Designing a minibinder against MsrA

The target is peptide methionine sulfoxide reductase MsrA, an enzyme that repairs oxidized methionine. The site is an aromatic-rich patch bordered by polar loops, and the 76-residue binder meets it with helices 1 and 3. All structures and binding effects here are computed predictions, not experimental measurements.

Target sequence: MEKIIVAGGCFWCIEAAFNRLKGVERAVSGYCGGSEDTANYQDVCSGLTEHAEAVEITYDPAQIDLVLLLEVFFTIHDPTQLNGQGNDIGPQYRSAIFCLTDKQLQVSHDFIQLIQRNYSSPIVTQVEYAKAFFAAEGYHQGYFDQNPQQGYCQFVVAPKMKKFTELFMDKLK

Starting binder: DRELELFRAMFRKALYFAGRYEEAMEAGDYRLAKEIAEDAIRILEEEFGEEIRSSPEYLRVFGSFRNKRRMVEKLL

Folding the sequences together gives this model.
């Protein structure tokens, strides 16, 4: 099993997508990039911490490769928006890849160089070595699956999940 | 469910203000954009009770408008 941490806006959406992929054991919503002292939802929502809303992905490299994880990641969010994702504004919604290995760092950089041609604006995704990941509060885990009728989930998450499901149908659990 | 309807109403208000903010920003009217963000913050604080205001949905929306205000202030 290997782990990688990704951030690309609201972690409810990213968590839901990655938990549906074959070869992903689990995706956990949390905080990465800041201190343990501010690793809580209220502080992170202020936009005054160094945290991103992030998802820690545990995957089996024999079943799913890093390139597919990156394809999914870049499909489900806008990597060209600085310090935000859609209407969610703040550094906590930034695009980032927090790498746990040298291979992950190298492949992430190479992948971004390869896909930049598909975007009219520069990709601003931060690629860096991960420090600490702090799991979010229990009520955040599986939030979309438990709250599909909630307004944010209905209007923001569900359309992203529809696109994800259609594009990656053969890769789902 | 009455609680679910309250959350949907809160989010519809948030979408309204976010749209107006984006229009003002695209027009370069940063004073108006700031006023819209401030109005959103005030209404979100005044119109919803503690149950809604402590929710993760509210905290996300409220935090985003505070961040919008901070960002547009740097342009003025």
């Amino acid at each position: 099993m290997e782990k990688i941490i990704v951030a690309g806006g609201c972690f409810w959406c990213i968590e839901a997508a990655f938990n549906r992929l074959k070869g992903v054991e689990r995706a956990v919503s949390g905080y990465c990039g800041g201190s343990e002292d501010t690793a809580n939802y209220q502080d992170v929502c202020s936009g005054l911490t160094e945290h991103a809303e992030a998802v820690e992905i545990t995957y089996d490299p024999a079943q799913i490769d890093l390139v597919l994880l990156l394809e999914v990641f870049f499909t489900i969010h806008d990597p060209t928006q600085l310090n935000g994702q859609g209407n969610d504004i703040g550094p906590q919604y930034r695009s980032a890849i927090f790498c746990l290995t040298d291979k992950q760092l190298q492949v992430s950089h190479d992948f971004i160089q390869l896909i930049q041609r598909n975007y009219s604006s520069p990709i601003v995704t931060q690629v860096e070595y991960a420090k600490a990941f702090f799991a979010a509060e229990g009520y955040h885990q599986g939030y979309f699956d438990q709250n599909p009728q909630q307004g944010y989930c209905q209007f923001v998450v569900a359309p992203k999940m529809k696109k994800f499901t259609e594009l990656f149908m053969d890769k789902l659990k | 469910d009455r609680e679910l309807e309250l959350f949907r109403a809160m989010f519809r208000k948030a979408l309204y203000f976010a749209g107006r903010y984006e229009e003002a920003m695209e027009a370069g009217d940063y004073r108006l954009a700031k006023e819209i963000a401030e109005d959103a913050i005030r209404i979100l604080e005044e119109e919803f009770g503690e149950e809604i205001r402590s929710s993760p949905e509210y905290l996300r929306v409220f935090g985003s408008f505070r961040n919008k205000r901070r960002m547009v202030e740097k342009l003025l």

At the start, the binder's helix 3 runs from the target's W12, Y41 and Y143 to its loop around I89, while helix 1 lies along target residues Q149 to V156. Mutations are always in the binder, and each trial is compared with the incumbent, the best design so far.

Trial 1. Incorporating P56L+L59V is predicted to reduce affinity. P56 nestles among the target's W12, Y41, Y139 and Y143, and L59 rests on Y41 and C45. The variant cannot be placed reliably, so its contacts are unknown. Leucine may fit the proline's niche poorly, or valine may be too short.

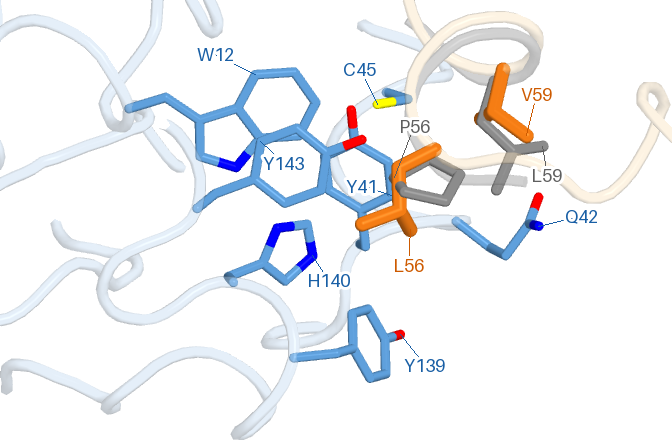
P56L+L59V near target W12, Y41, C45 and Y143, with old side chains gray, new ones orange and target residues blue. These views use one predicted model apiece and draw its polar contacts as dashes; a bond that most other predictions lack is treated as absent in the text.

Trial 2. E57A yields a binder expected to grip the target less firmly than the incumbent. E57 hydrogen bonds to the target's Y143 and touches Q150. No dependable pose emerges, but alanine cannot make that side-chain bond, a plausible cause of the loss.

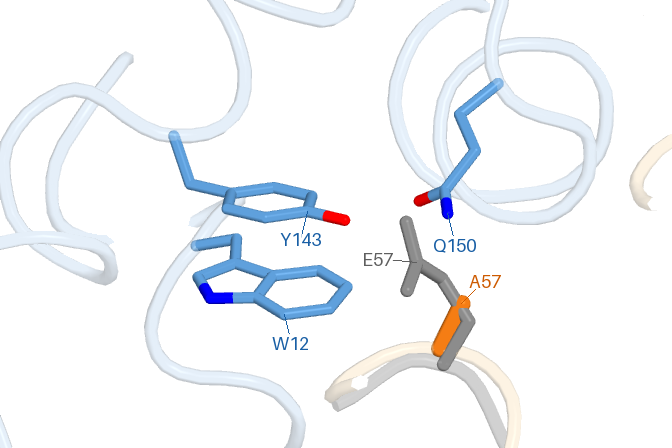
E57A with target W12, Y143 and Q150.

Trial 3. The modeled complex suggests that P56W+N67M loosens binding. The pair puts a bulky ring in the proline's niche and removes the amide of N67, a residue that hydrogen bonds to the backbone of target I89. The pose is uncertain, and either mutation could be responsible.

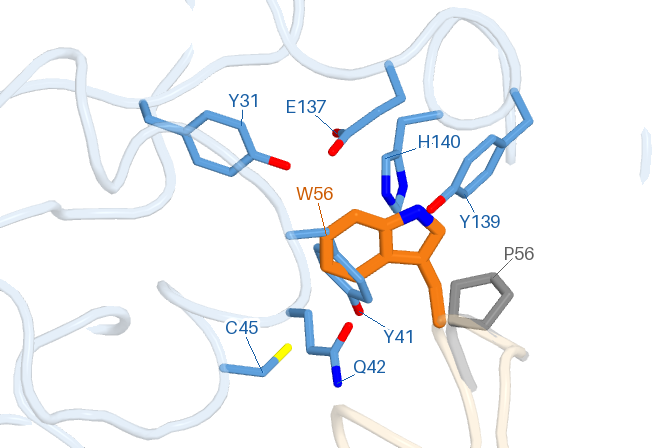
P56W, laid onto the earlier design's pose, with target Y41, Y139 and H140.

Trial 4. With L4F+R60N, the binder is predicted to bind less readily. L4 lies against the target's Q149 and Q150. R60 reaches among C10, W12, Y93 and Y152, hydrogen bonds to Y41 and forms a salt bridge with E53. The variant's placement is unreliable, but a short, neutral asparagine seems unlikely to do that work.

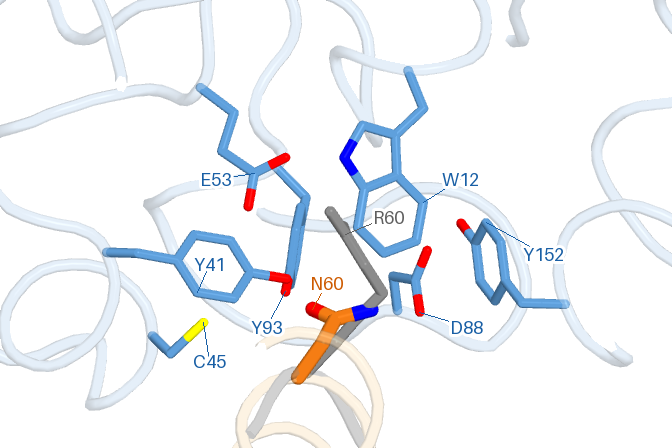
R60N, laid onto the earlier design's pose, with target W12, Y41, E53 and Y93.

Trial 5. After P56F+N67Q, the binder is expected to hold on more loosely than the incumbent, and no clear pose is found. Phenylalanine may crowd the niche at 56. Glutamine keeps the amide at 67, but its extra carbon could misalign the bond to the target's I89 backbone.

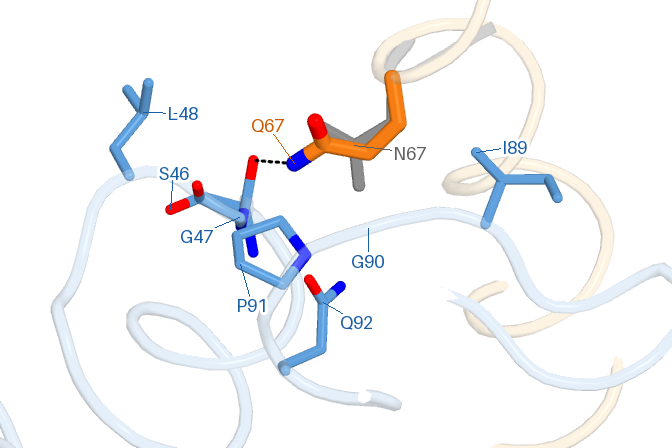
N67Q with target L48, I89 and G90.

Trial 6. Incorporating E57K+S64G lowers predicted affinity, and the binder's position is again unresolved. Lysine reverses the charge beside the target's Y143. Glycine removes the hydroxyl of S64, which bonds to the target's I89 backbone, and may also destabilize the helix. The starting design remains the incumbent.

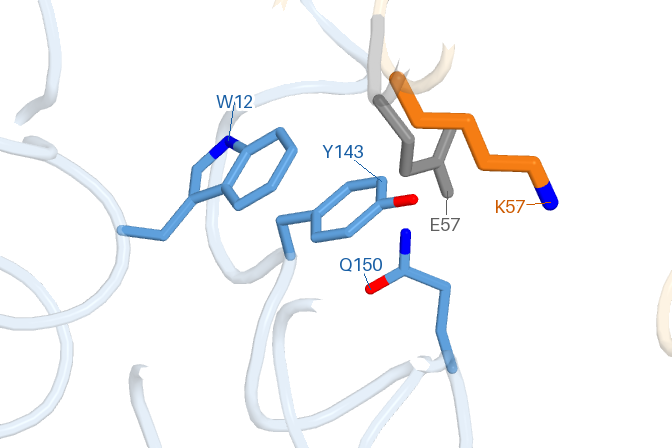
E57K with target W12, Y143 and Q150.

Trial 7. R8A+S64N yields a binder predicted to grip far more firmly. A8 gives up the arginine's hydrogen bonds to target Q149. N64 keeps the serine's bond to the target's I89 backbone and adds bonds to the N87 backbone and to D88, while binder E57 now also touches W12 and Y152. An amide both donates and accepts hydrogen bonds, which probably suits this loop, though the mutations are not tested separately. Both carry forward in the new incumbent.

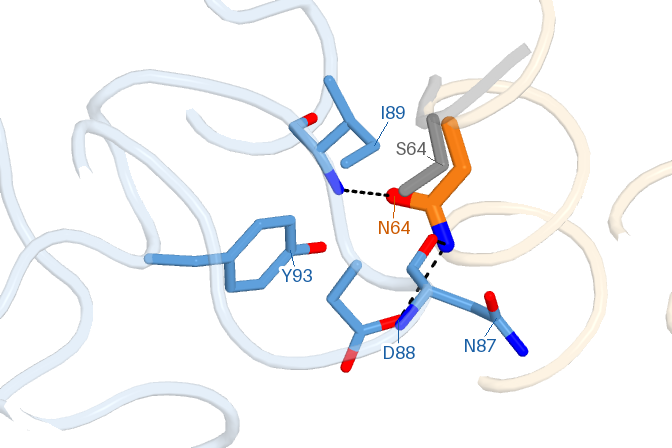
S64N with target N87, D88, I89 and Y93.

Trial 8. The modeled complex suggests that R60L+R70K greatly loosens binding. L60 still touches the target's W12 and Y152 but loses the salt bridge to E53 and the hydrogen bonds to Y41 and Y93. K70 loses the arginine's bond to the target's S46 backbone and only grazes L48. Hydrophobic contact seems a poor substitute for these polar links, so both arginines stay.

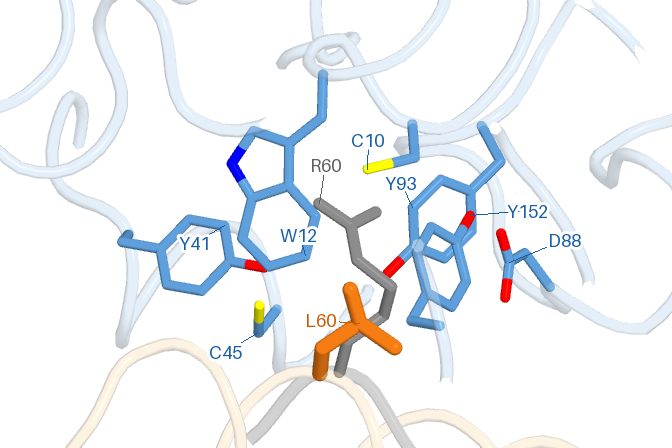
R60L with target W12, Y41, Y93 and Y152.

Trial 9. With F11Y+N64S, the binder is expected to bind less readily. Y11 stays against the target's G151, Y152 and F155 but loses V156. Serine at 64 retains only the bond to the I89 backbone. This fits the idea that asparagine helped in trial 7, although the tyrosine may share the cost.

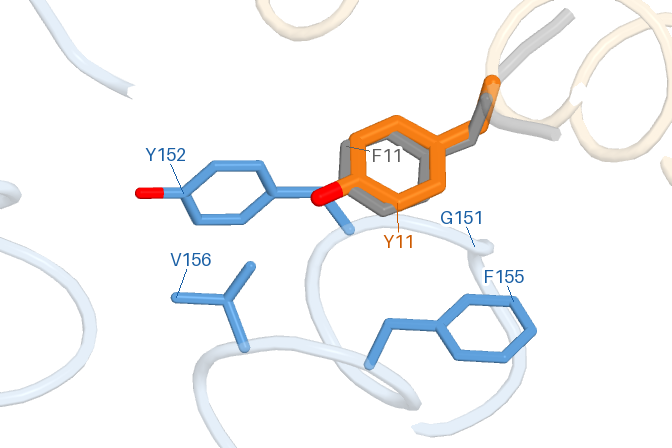
F11Y with target G151, Y152, F155 and V156.

Trial 10. After N64D+R70E, the modeled hold is far looser than the incumbent's, and no trustworthy pose remains. Aspartate has asparagine's shape but lacks its hydrogen bond donor, and it may be repelled by the target's D88. Glutamate likewise cannot donate a side-chain bond to the S46 backbone.

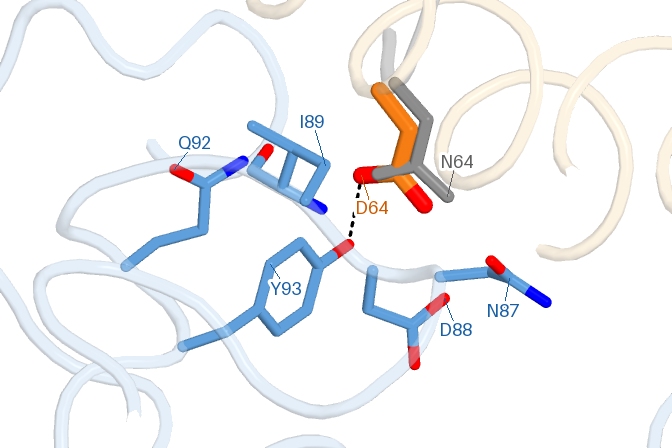
N64D with target N87, D88 and I89.

Trial 11. Incorporating V61I+G63S is predicted to boost affinity. V61 has no consistent contact, whereas the longer I61 reaches the target's Y152. S63 rests against target C45, which glycine only brushes. On helix 1, F7 trades the target's Q150 for G151 and Y152, and L4 shifts to Q154. These small additions probably fill gaps, and serine may steady the helix. The pair becomes part of the incumbent.

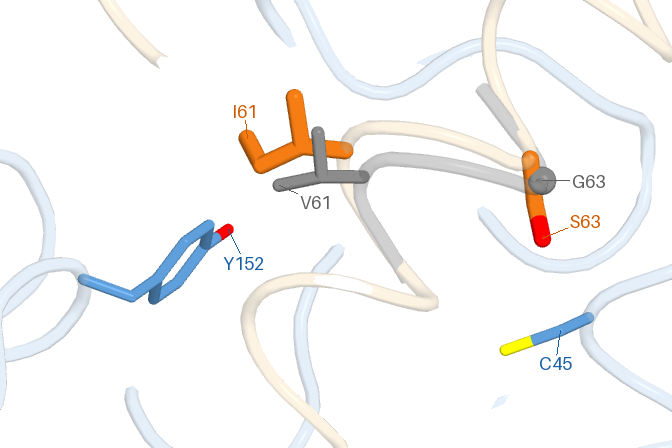
V61I+G63S with target C45 and Y152.

Trial 12. K68R yields a binder with a firmer predicted grip. In the incumbent, K68 simply leans on the target's I89. Arginine keeps that contact and hydrogen bonds to N87, while binder R60 gains a bond to Y152. The broad guanidinium group likely reaches a partner that lysine misses. This variant is the new incumbent.

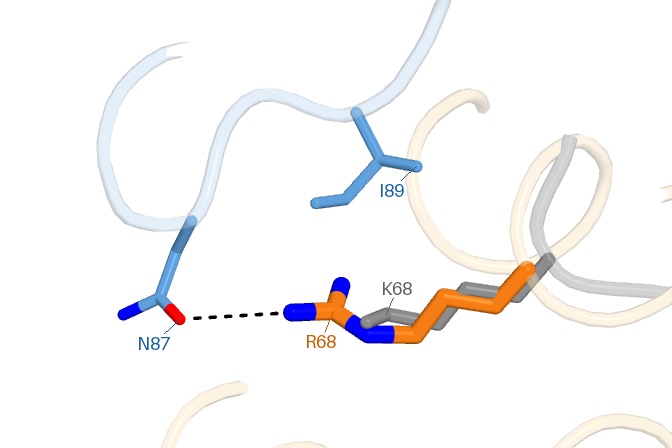
K68R with target N87 and I89.

Trial 13. The modeled complex suggests that P56W alone loosens binding. Tryptophan still touches the target's W12, Y41 and Y139 and picks up H140, but it loses Y143 and the hydrogen bond from the binder's backbone to Y41. Taken with the earlier leucine and phenylalanine variants, this points to a niche that prefers compact proline, which stays.

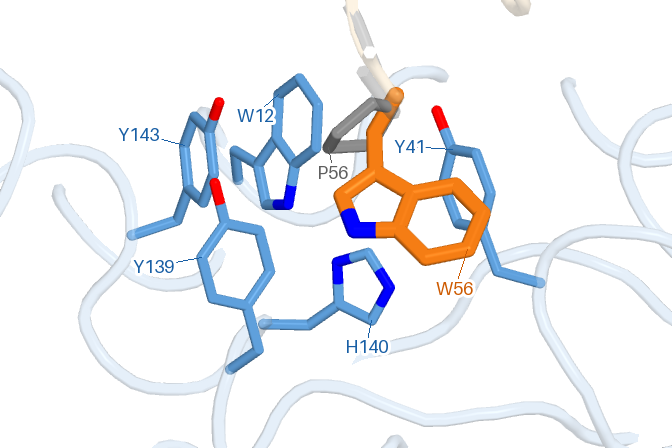
P56W with target W12, Y41, Y139, H140 and Y143.

Trial 14. With L59T+R60P, the binder is predicted to bind much less readily. T59 keeps the target's C45 but loses Y41 and Q42. P60 only skims Y41, D88 and Y93, leaving none of the arginine's polar network, and a proline within the helix may distort it. New bonds from binder S54 and S63 apparently do not compensate.

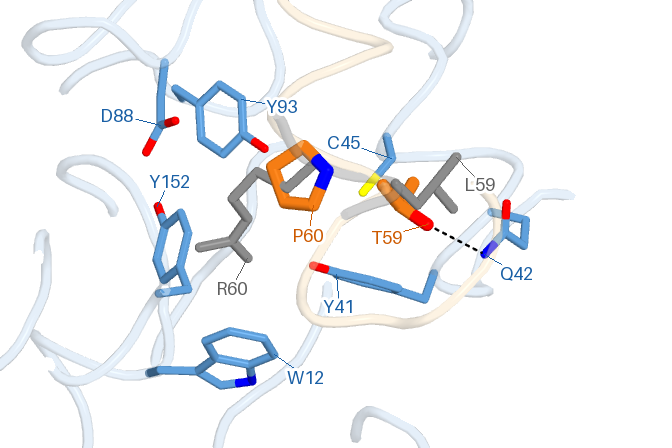
L59T+R60P with target W12, Y41, Q42, C45 and Y93.

Trial 15. After N64R, the binder is expected to hold on far more loosely than the incumbent. R64 gains a salt bridge with the target's D88 and keeps the bond to the N87 backbone, but loses the one to the I89 backbone. The binder's R60 and R68 also lose their bonds to Y152 and N87. Fit appears to matter more here than charge pairing.

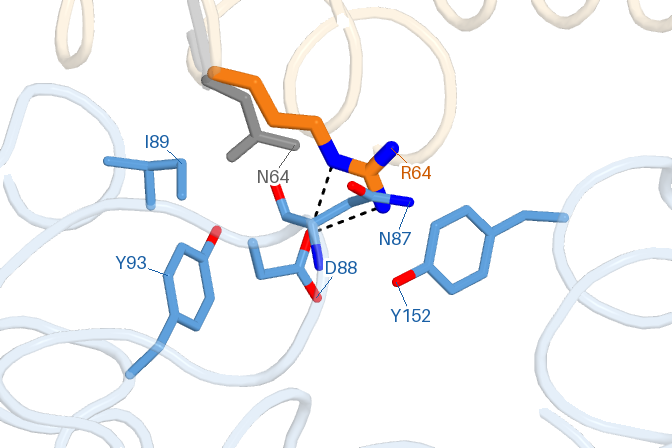
N64R with target N87, D88, I89 and Y152.

Trial 16. Incorporating N64Q+R70S sharply reduces predicted affinity. Q64 still bonds to the target's D88 but misses the N87 and I89 backbone, suggesting that the amide's reach matters. S70 loses the arginine's contacts with S46 and L48, so the cost cannot be assigned to one position.

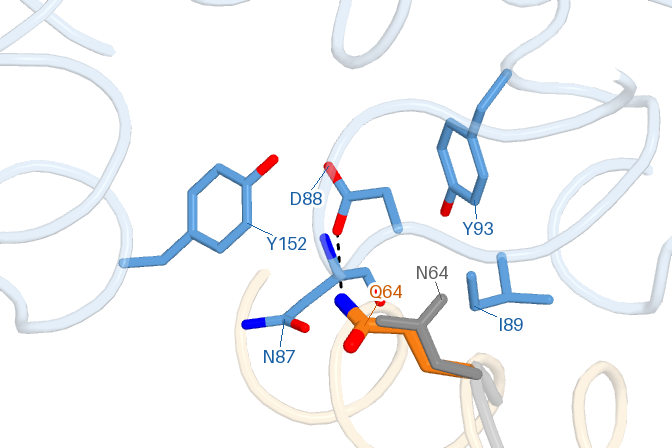
N64Q with target N87, D88 and I89.

The best design overall comes from trial 12 and carries R8A+V61I+G63S+S64N+K68R. It is predicted to bind far better than the start, with a confidently modeled interface.

Final binder: DRELELFAAMFRKALYFAGRYEEAMEAGDYRLAKEIAEDAIRILEEEFGEEIRSSPEYLRIFSNFRNRRRMVEKLL

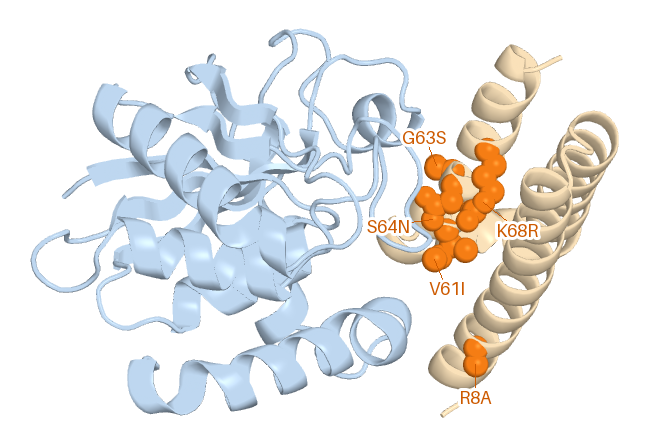
The final complex, with the target pale blue, the binder pale orange and side chains that differ from the start as orange spheres.

The predictions favor a binder anchored by helix 3. They favor compact proline at 56 among the target's aromatic rings, glutamate at 57 bonding to Y143, and arginine at 60 reaching past W12 to E53. Facing the target's N87 to I89 loop, they favor hydrogen bond donors of suitable length: asparagine at 64 and 67, and arginine at 68. Leucine at 59, isoleucine at 61 and serine at 63 supply close contact with the target's Y41, Y152 and C45, and arginine at 70 bonds to its S46 backbone. On helix 1, F7, A8 and F11 cover the target's F155.

The clearest things to avoid, each predicted to cost affinity on its own, are tryptophan at 56, alanine at 57 and arginine at 64. Every variant that replaces R60, L59, N67 or R70, or puts a shorter, longer or acidic residue in place of N64, also fares worse, though most of that evidence comes from paired mutations.